# Side-chain swaps in an antibody against an archaeal cofactor biosynthesis protein

A lysine next to the target's amino terminus lay within reach of both antibody chains, among the strands and loops that formed most of the site. The target was a dinitrogenase iron-molybdenum cofactor biosynthesis domain-containing protein from Archaeoglobaceae, and the binder was an antibody Fv. All structures and outcomes here were computed, and none was tested experimentally.

Target sequence: MKVAIPTDDGKTVSEHFGRARYFYIYGDGAVKLVENPHREHAGRMGHGRGHHGHHEVVELFKKEGVRKVLTFHVGEGMRRNLEDAGIEIEMVKERDIEKLVHGSS

Starting Fv: VH: QVQLVQSGAEVKKPGSSVKVSCKASGYSFSIHPIEWVRQAPGQGLEWMGIILPIIGKTDYNQRFKGRVTITADESTSTAYMELSSLRSEDTAVYYCARQESNTSNYLDLWGQGTLVTVSS VL: DIVMTQTPLSLSVTPGQPASISCRSSQSLLGDNGYNYLHWYLQKPGQSPQLLIYEASNRYSGVPDRFSGSGSGTDFTLKISRVEAEDVGVYYCMQTKHLPHTFGQGTKLEIK

Here is the predicted structure of the unmutated complex.
Amino acid sequence: MKVAIPTDDGKTVSEHFGRARYFYIYGDGAVKLVENPHREHAGRMGHGRGHHGHHEVVELFKKEGVRKVLTFHVGEGMRRNLEDAGIEIEMVKERDIEKLVHGSS
Amino acid sequence: QVQLVQSGAEVKKPGSSVKVSCKASGYSFSIHPIEWVRQAPGQGLEWMGIILPIIGKTDYNQRFKGRVTITADESTSTAYMELSSLRSEDTAVYYCARQESNTSNYLDLWGQGTLVTVSS
Amino acid sequence: DIVMTQTPLSLSVTPGQPASISCRSSQSLLGDNGYNYLHWYLQKPGQSPQLLIYEASNRYSGVPDRFSGSGSGTDFTLKISRVEAEDVGVYYCMQTKHLPHTFGQGTKLEIK
């Protein structure tokens, strides 16, 4: 299965899932970074973007075969959409993606 | 124009190292993985490894037992593959290829290949 | 490592006749997303490999429609409905579901 991690730089976990520039995706032969099809901006809402962006992210994850997300935080709307799609959410405190991917035990 | 241009052919002695360059143009280098594949004369294709340039993350075919090192320089949009402790059986054409940022990891763009000849 | 087995390893075809190449993987290449991580490449004489078919059955841009791919899981087939002189080369299947990525041994297509 594939796992996604929200990030702005490919190195650290983004503090906010919906505002992340990218998702780092690993597993099933993948070592890649994909653009977040929806990115919320602080203090700003695009016309129709909020809820449509949640759907676009879920569709990206379904297409990629992502079954799990590692994140610091996720908004209630996005959490619901991911859970409804059968995508597991694991809340993490480790900021370093390399440690998360290799298991920071 | 989207392309990968590799460095020229090299002749090396056994025990030395070779470093092949792969310069990307016409697309966003940093976020697309680059894979390295070699082909010995008259033989099939052999996967060597992959790099995601933006973070330098690599994975290698263990057949090379630590002899291969893949790096990337974002400022020049160039990937490198270095193979050390060369043997005669390392004589091959070495290709770089771009993994399109897609769901199935296929390679959609290939460099022209670099012949490395290892002989005394 | 995932073993990719191609058959035949060599094929000699009269122009205008069909050709078929089989690729079998040692493990399923069907992902959780319903896609097969199996791709076909052609290496023409003196050239780099070029993508023909991705995800088992999708023709890459610019590939003639006489090329088609089929199969799922562990068994895949590349077909050429009418072979032309420009189709000469070595055909490779490649799996990208598991690291290291691996290729079949290749099938050399010749015109007789």

Numbering ran sequentially along each chain, without an antibody numbering scheme. Each candidate was compared with the parent sequence, the best design up to that point.

## Light-chain N33D

The predicted effect of N33D on binding was a large reduction. In CDR-L1, Asn33 had hydrogen-bonded to the backbone of target Lys63 and rested against Lys63, Glu64 and Gly65. The candidate could not be placed reliably. Aspartate lacks the amide donor and would probably be repelled by target Glu64.

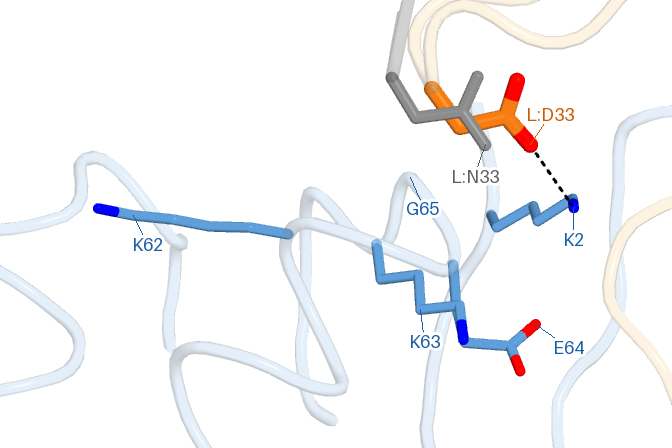
Light-chain N33D is shown with the old side chain in gray, the new in orange and target residues, including Lys63, Glu64 and Gly65, in blue. The close-ups each come from a single predicted structure, whose polar contacts are dashed; the discussion ignores those that don't recur across predictions.

## Light-chain Y37F and L99D

With both swaps applied, modelled binding fell sharply. Light-chain Tyr37 had packed against and hydrogen-bonded to target Lys2, while Leu99 lay against target Gly29. No dependable pose emerged. Phenylalanine lacks the bonding hydroxyl, but the new charge at position 99 could also have been responsible.

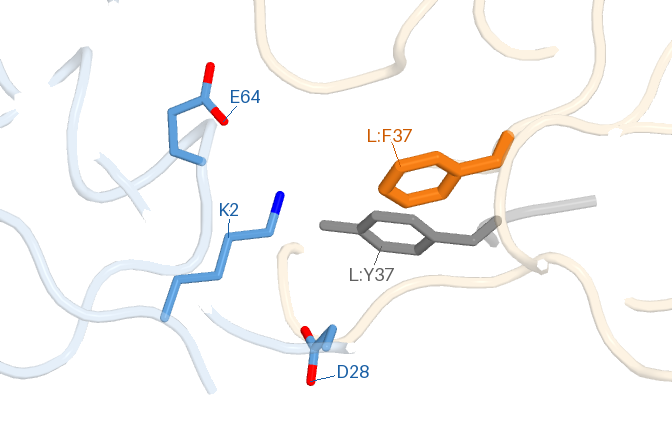
Light-chain Y37F is shown with target Lys2, Asp28 and Glu64.

## Light-chain H101R

In silico, H101R greatly raised affinity, and this candidate became the parent sequence. The CDR-L3 arginine kept histidine's hydrogen bond to the backbone of target Gly29, so the benefit may have been indirect. Light-chain Lys97 gained a salt bridge with target Asp28, and heavy-chain Asn105 left target Lys32 to bond with the backbone of Asp28 and Gly29.

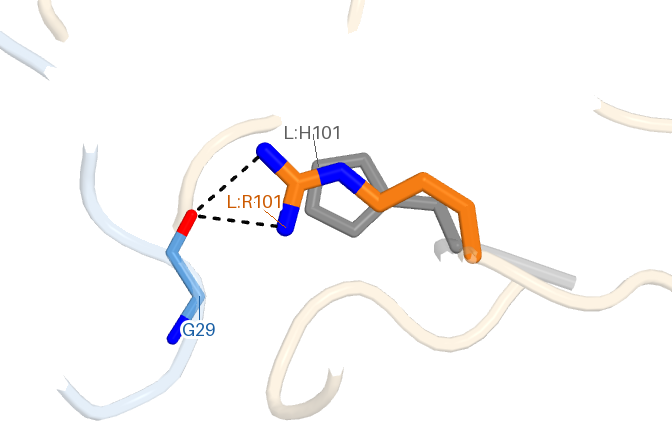
Light-chain H101R is shown with target Gly29.

## Heavy-chain I54M and I55Y

The computed effect of these CDR-H2 swaps on binding was an improvement, and both were carried forward. Met54 kept isoleucine's contact with target Leu33 and also reached Asp9 and Tyr22. Tyr55 retained target Gly10 and Tyr24, gave up Lys11, and added Ile97 and Glu98, hydrogen-bonding to the latter. Longer reach plausibly helped, though neither swap was tested alone.

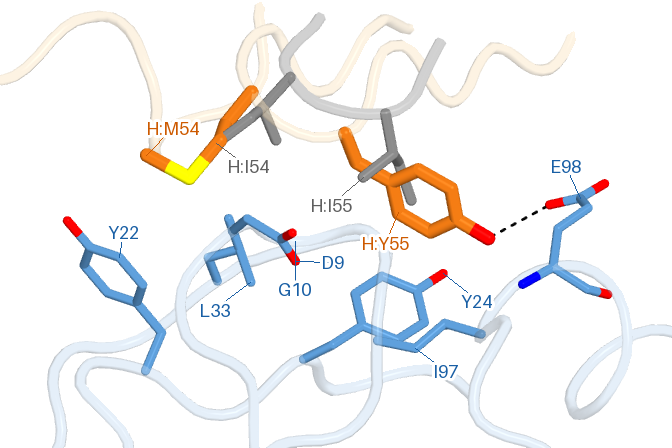
Heavy-chain I54M and I55Y are shown with target Asp9, Tyr22, Tyr24, Leu33 and Glu98.

## Light-chain T96V

When T96V was applied, predicted binding went down. Threonine had only grazed target Asp28 and Gly29, and valine grazed just Gly29, so direct contacts explained little. Elsewhere, hydrogen bonds to target Lys2, Asp28 and Glu64 disappeared, suggesting that this CDR-L3 position influenced how neighboring loops sat.

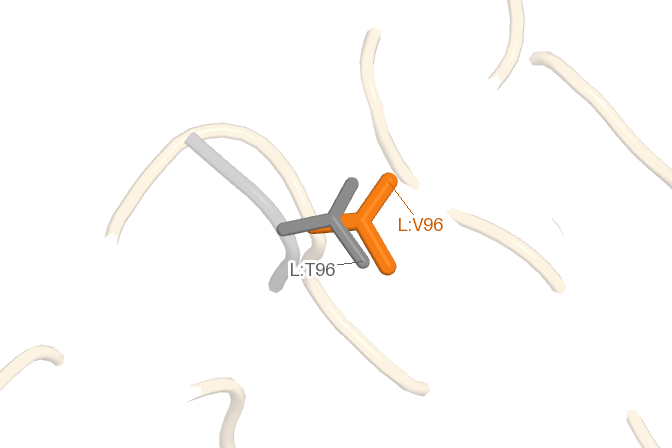
Light-chain T96V is shown with no target residue near enough to draw.

## Heavy-chain M54Y and light-chain Y37R

In silico, this pair lowered affinity severely. Heavy-chain Met54 had fitted against target Asp9, Tyr22 and Leu33, and light-chain Tyr37 had held target Lys2. The candidate's placement was uncertain, leaving two plausible causes: a rigid ring replacing flexible methionine, and a positive charge facing lysine.

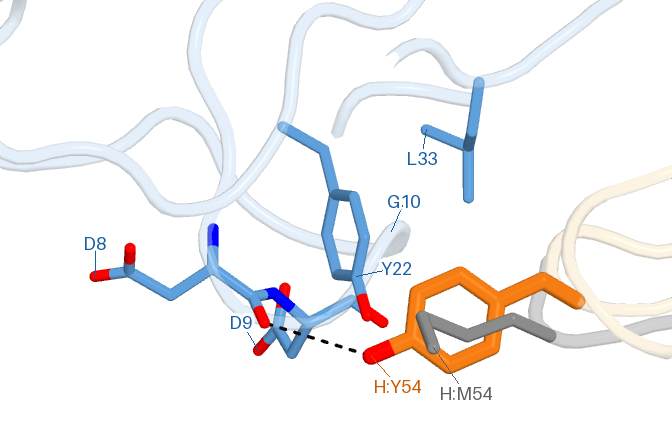
Heavy-chain M54Y is shown with target Asp9, Tyr22 and Leu33.

## Heavy-chain Q99E and light-chain Y37R

Against the parent sequence, the expected effect was a large loss of binding. Heavy-chain position 99 only brushed target Lys32 before and after. Light-chain Arg37, however, replaced a hydrogen bond to target Lys2 with a nearby like charge, and the salt bridge to target Asp28 vanished. Repulsion seemed the likelier cause, although Y37R was not isolated.

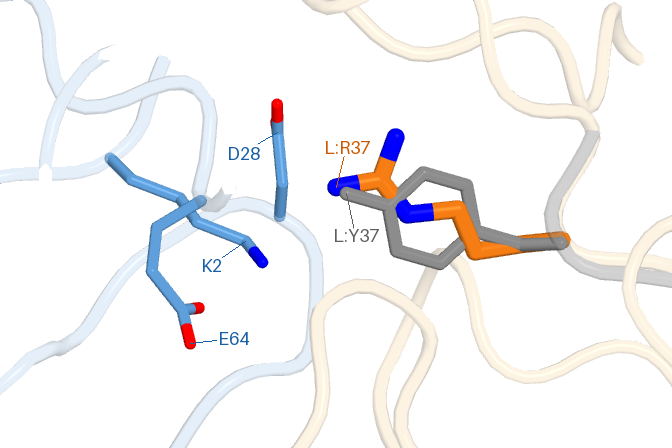
Light-chain Y37R is shown with target Lys2, Asp28 and Glu64.

## Heavy-chain L52G and light-chain L99I

With these swaps in place, computed binding dropped steeply. Heavy-chain Leu52 had covered target Tyr24, Val31, Lys32 and Leu33, whereas glycine scarcely reached Val31. Heavy-chain Tyr55 also lost packing. Light-chain position 99 stayed marginal, so removal of the heavy-chain leucine probably did most of the harm.

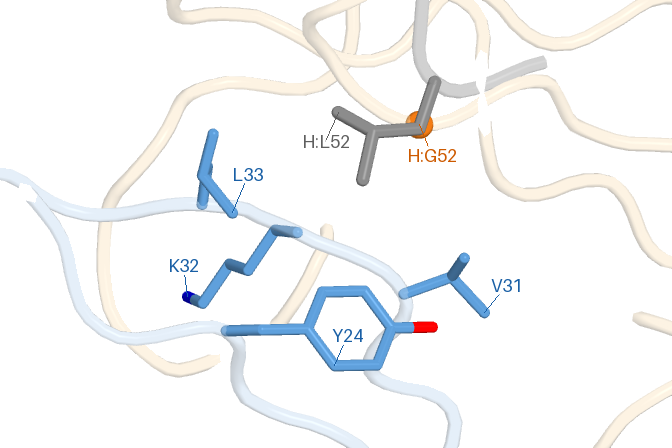
Heavy-chain L52G is shown with target Tyr24, Val31, Lys32 and Leu33.

## Heavy-chain I31L and light-chain D32R

The calculation gave this candidate much lower affinity. Heavy-chain Ile31 had touched target Tyr22, Leu33 and Glu35, but the differently branched leucine kept only Tyr22. Light-chain Asp32 had sat near target Asp28, and arginine instead approached target Arg67, exchanging one like-charge pairing for another. Either swap could have contributed.

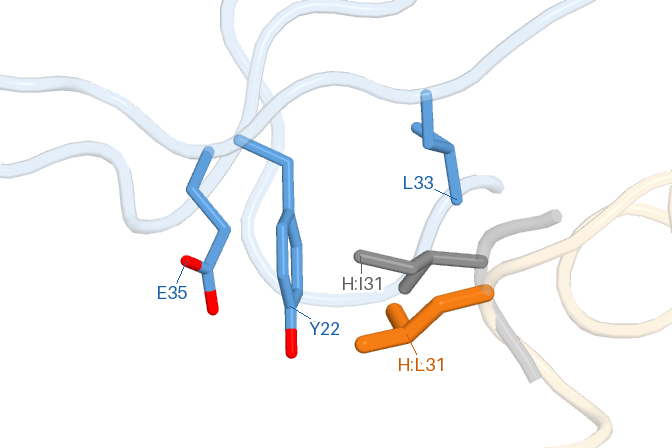
Heavy-chain I31L is shown with target Tyr22, Leu33 and Glu35.

## Heavy-chain I31E

The predicted effect of I31E alone was a large reduction in binding. Glutamate gave up isoleucine's packing on target Tyr22, Leu33 and Glu35 and brought a negative charge near Glu35. The light-chain salt bridge to target Asp28 was also lost. This CDR-H1 position appeared to suit a nonpolar side chain.

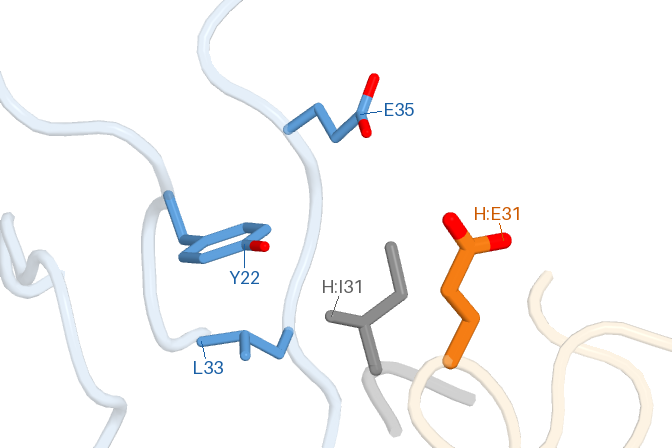
Heavy-chain I31E is shown with target Tyr22, Leu33 and Glu35.

## Heavy-chain N102K and light-chain D32M

Once both swaps were made, modelled binding declined. Light-chain Met32 removed the like-charge pairing with target Asp28 and lay against target Met1 and Arg67. Heavy-chain Lys102, however, lost asparagine's backbone hydrogen bond to target Lys32, and the Asp28 salt bridge broke. These losses may have outweighed the new packing.

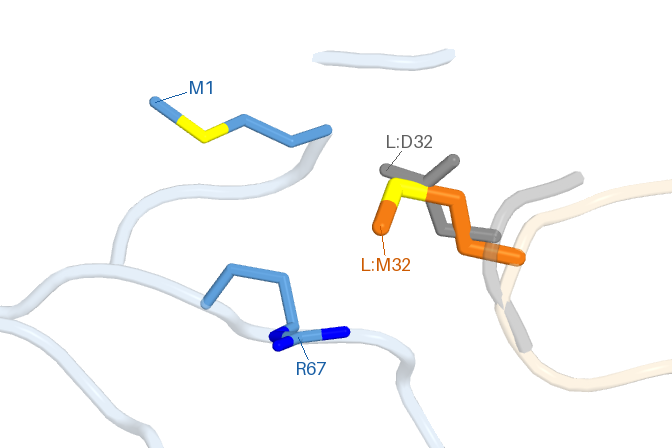
Light-chain D32M is shown with target Met1 and Arg67.

## Heavy-chain Q99Y and T103S

In silico, these CDR-H3 swaps left affinity about the same, and the parent sequence stood. Ser103 preserved threonine's backbone hydrogen bond to target Lys2 and its contact with Lys63. Tyr99, replacing a marginal glutamine, packed against target Lys32 and bonded to the Val31 backbone. Heavy-chain Tyr55 lost a bond to target Glu98, perhaps offsetting the gains.

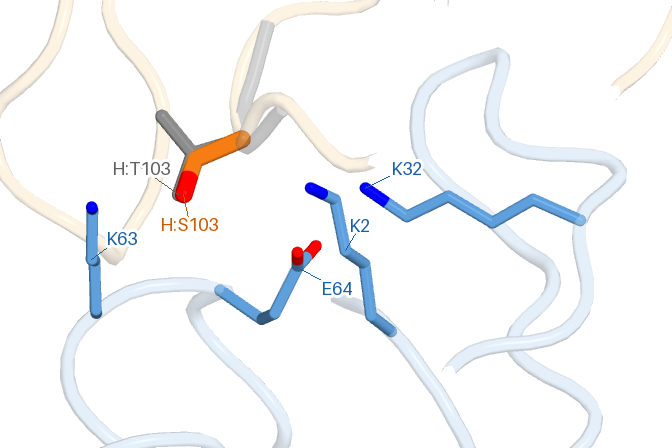
Heavy-chain T103S is shown with target Lys2, Lys32, Lys63 and Glu64.

## Heavy-chain N102S and N105D

The computed effect on binding was a reduction. Ser102 kept the backbone hydrogen bond to target Lys32, while Asp105 traded asparagine's bond with the target Asp28 backbone for a salt bridge to Lys32. Bonds to target Lys2 and Glu64 disappeared too. The new charge pair may have drawn CDR-H3 out of a better arrangement.

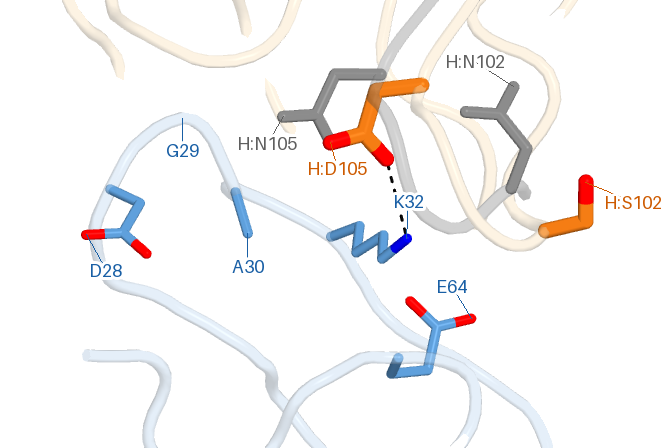
Heavy-chain N102S and N105D are shown with target Asp28, Gly29 and Lys32.

## Heavy-chain Y55A and light-chain D32N

With this pair applied, predicted binding went up, and both swaps entered the parent sequence. Light-chain Asn32 shed the negative charge near target Asp28, bonded to the target Gly65 backbone and made a backbone hydrogen bond to Arg67. Heavy-chain Ala55 kept only target Gly10, surrendering Tyr24, Ile97 and Glu98. The contacts pointed toward asparagine as the source of the gain, but the swaps were not separated.

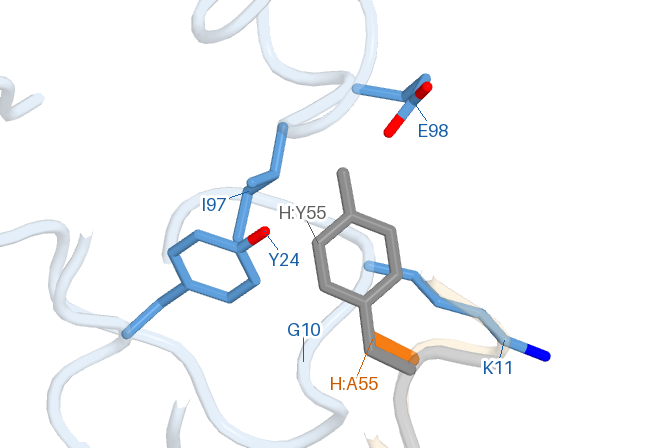
Heavy-chain Y55A is shown with target Gly10, Tyr24, Ile97 and Glu98.

## Heavy-chain L52F and N102P

In silico, these swaps cut affinity drastically, and no trustworthy pose resulted. Leu52 had nestled against target Tyr24 and the Val31 to Leu33 strand, where phenylalanine might have been too bulky. Asn102 had made a backbone hydrogen bond to target Lys32, which proline could have disturbed by constraining the loop.

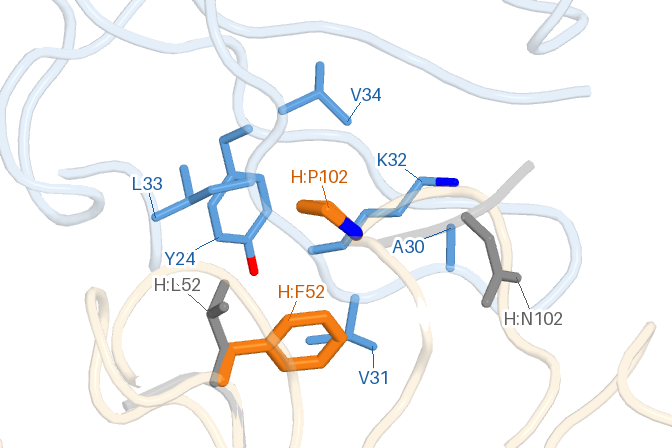
Heavy-chain L52F and N102P are laid onto the earlier design's pose, with target Tyr24, Val31, Lys32 and Leu33.

## Heavy-chain M54V and S101Q

The expected effect on binding was a decrease. Val54 merely skimmed target Asp9, Lys11 and Leu33, where methionine had packed against Asp9, Tyr22 and Leu33. Gln101 kept serine's hydrogen bond to the target Leu33 backbone but lost contact with Lys32. Looser packing at either position could have explained the result.

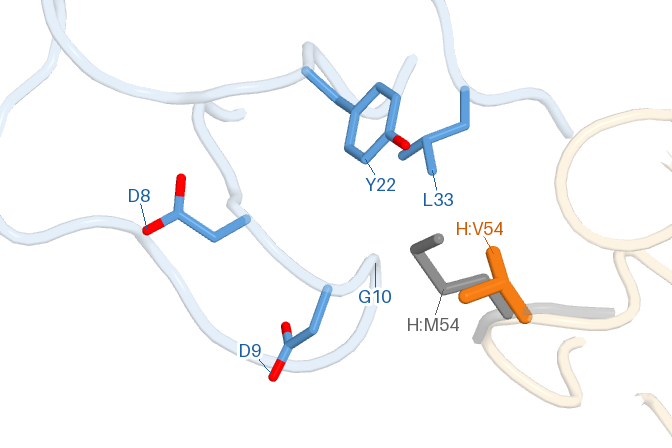
Heavy-chain M54V is shown with target Asp9, Tyr22 and Leu33.

## Heavy-chain N105I and light-chain N32Q

When these swaps were applied, modelled binding weakened. Heavy-chain Ile105 touched target Ala30 but lost asparagine's bonds to the Asp28 and Gly29 backbone. The longer light-chain Gln32 bonded to target Arg67 but left Gly65. Both asparagines seemed better matched to the target's loops, though their separate contributions remained unknown.

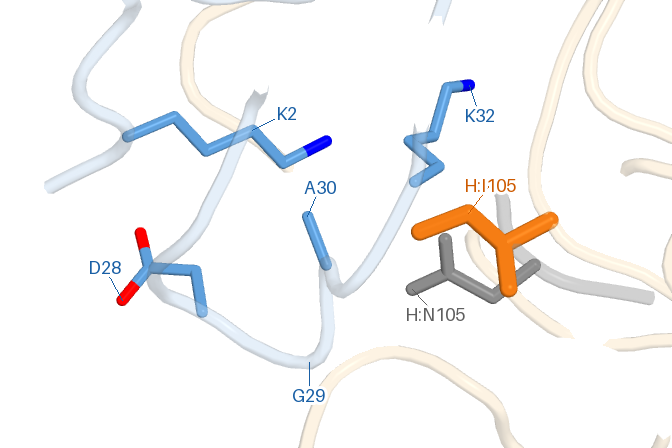
Heavy-chain N105I is shown with target Asp28, Gly29 and Ala30.

## Heavy-chain I54M and I55A with light-chain D32N and H101R

The best design carried these four swaps. It was predicted to bind far better than the starting Fv, with a confidently modelled interface.

Final Fv: VH: QVQLVQSGAEVKKPGSSVKVSCKASGYSFSIHPIEWVRQAPGQGLEWMGIILPMAGKTDYNQRFKGRVTITADESTSTAYMELSSLRSEDTAVYYCARQESNTSNYLDLWGQGTLVTVSS VL: DIVMTQTPLSLSVTPGQPASISCRSSQSLLGNNGYNYLHWYLQKPGQSPQLLIYEASNRYSGVPDRFSGSGSGTDFTLKISRVEAEDVGVYYCMQTKHLPRTFGQGTKLEIK

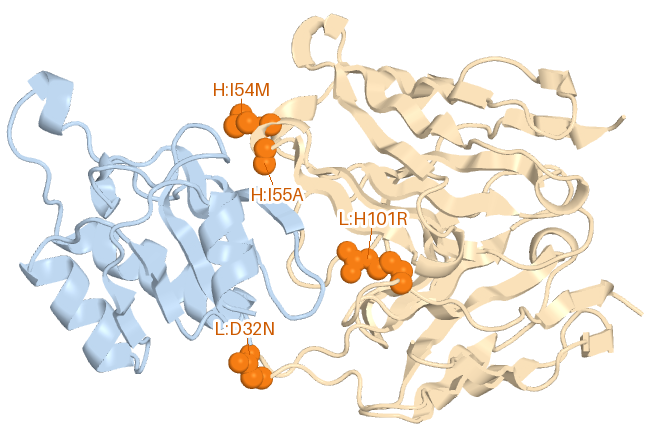
The whole final complex is shown with the target in pale blue, the binder in pale orange and side chains that differ from the start as orange spheres.

## What the predictions favored

On the heavy chain, the predictions favored nonpolar side chains against the target's strands around Tyr22, Tyr24 and Leu33: isoleucine at 31, leucine at 52 and flexible methionine at 54. Alanine sufficed at 55 alongside light-chain D32N. In CDR-H3 they favored small, neutral polar residues, with Ser101, Asn102, Thr103 and Asn105 forming hydrogen bonds that involved backbone atoms.

On the light chain, they favored asparagines at 32 and 33 along the target's Lys63 to Arg67 stretch, tyrosine at 37 against target Lys2, and lysine at 97 and arginine at 101 beside target Asp28 and Gly29. H101R was the only gain traced to a single swap.

The clearest things to avoid were acids at heavy-chain 31 and light-chain 33, both near target glutamates, followed by valine at light-chain 96. Paired swaps also argued, less directly, against arginine at light-chain 32 or 37, glycine or phenylalanine at heavy-chain 52, and loss of the amide at heavy-chain 105.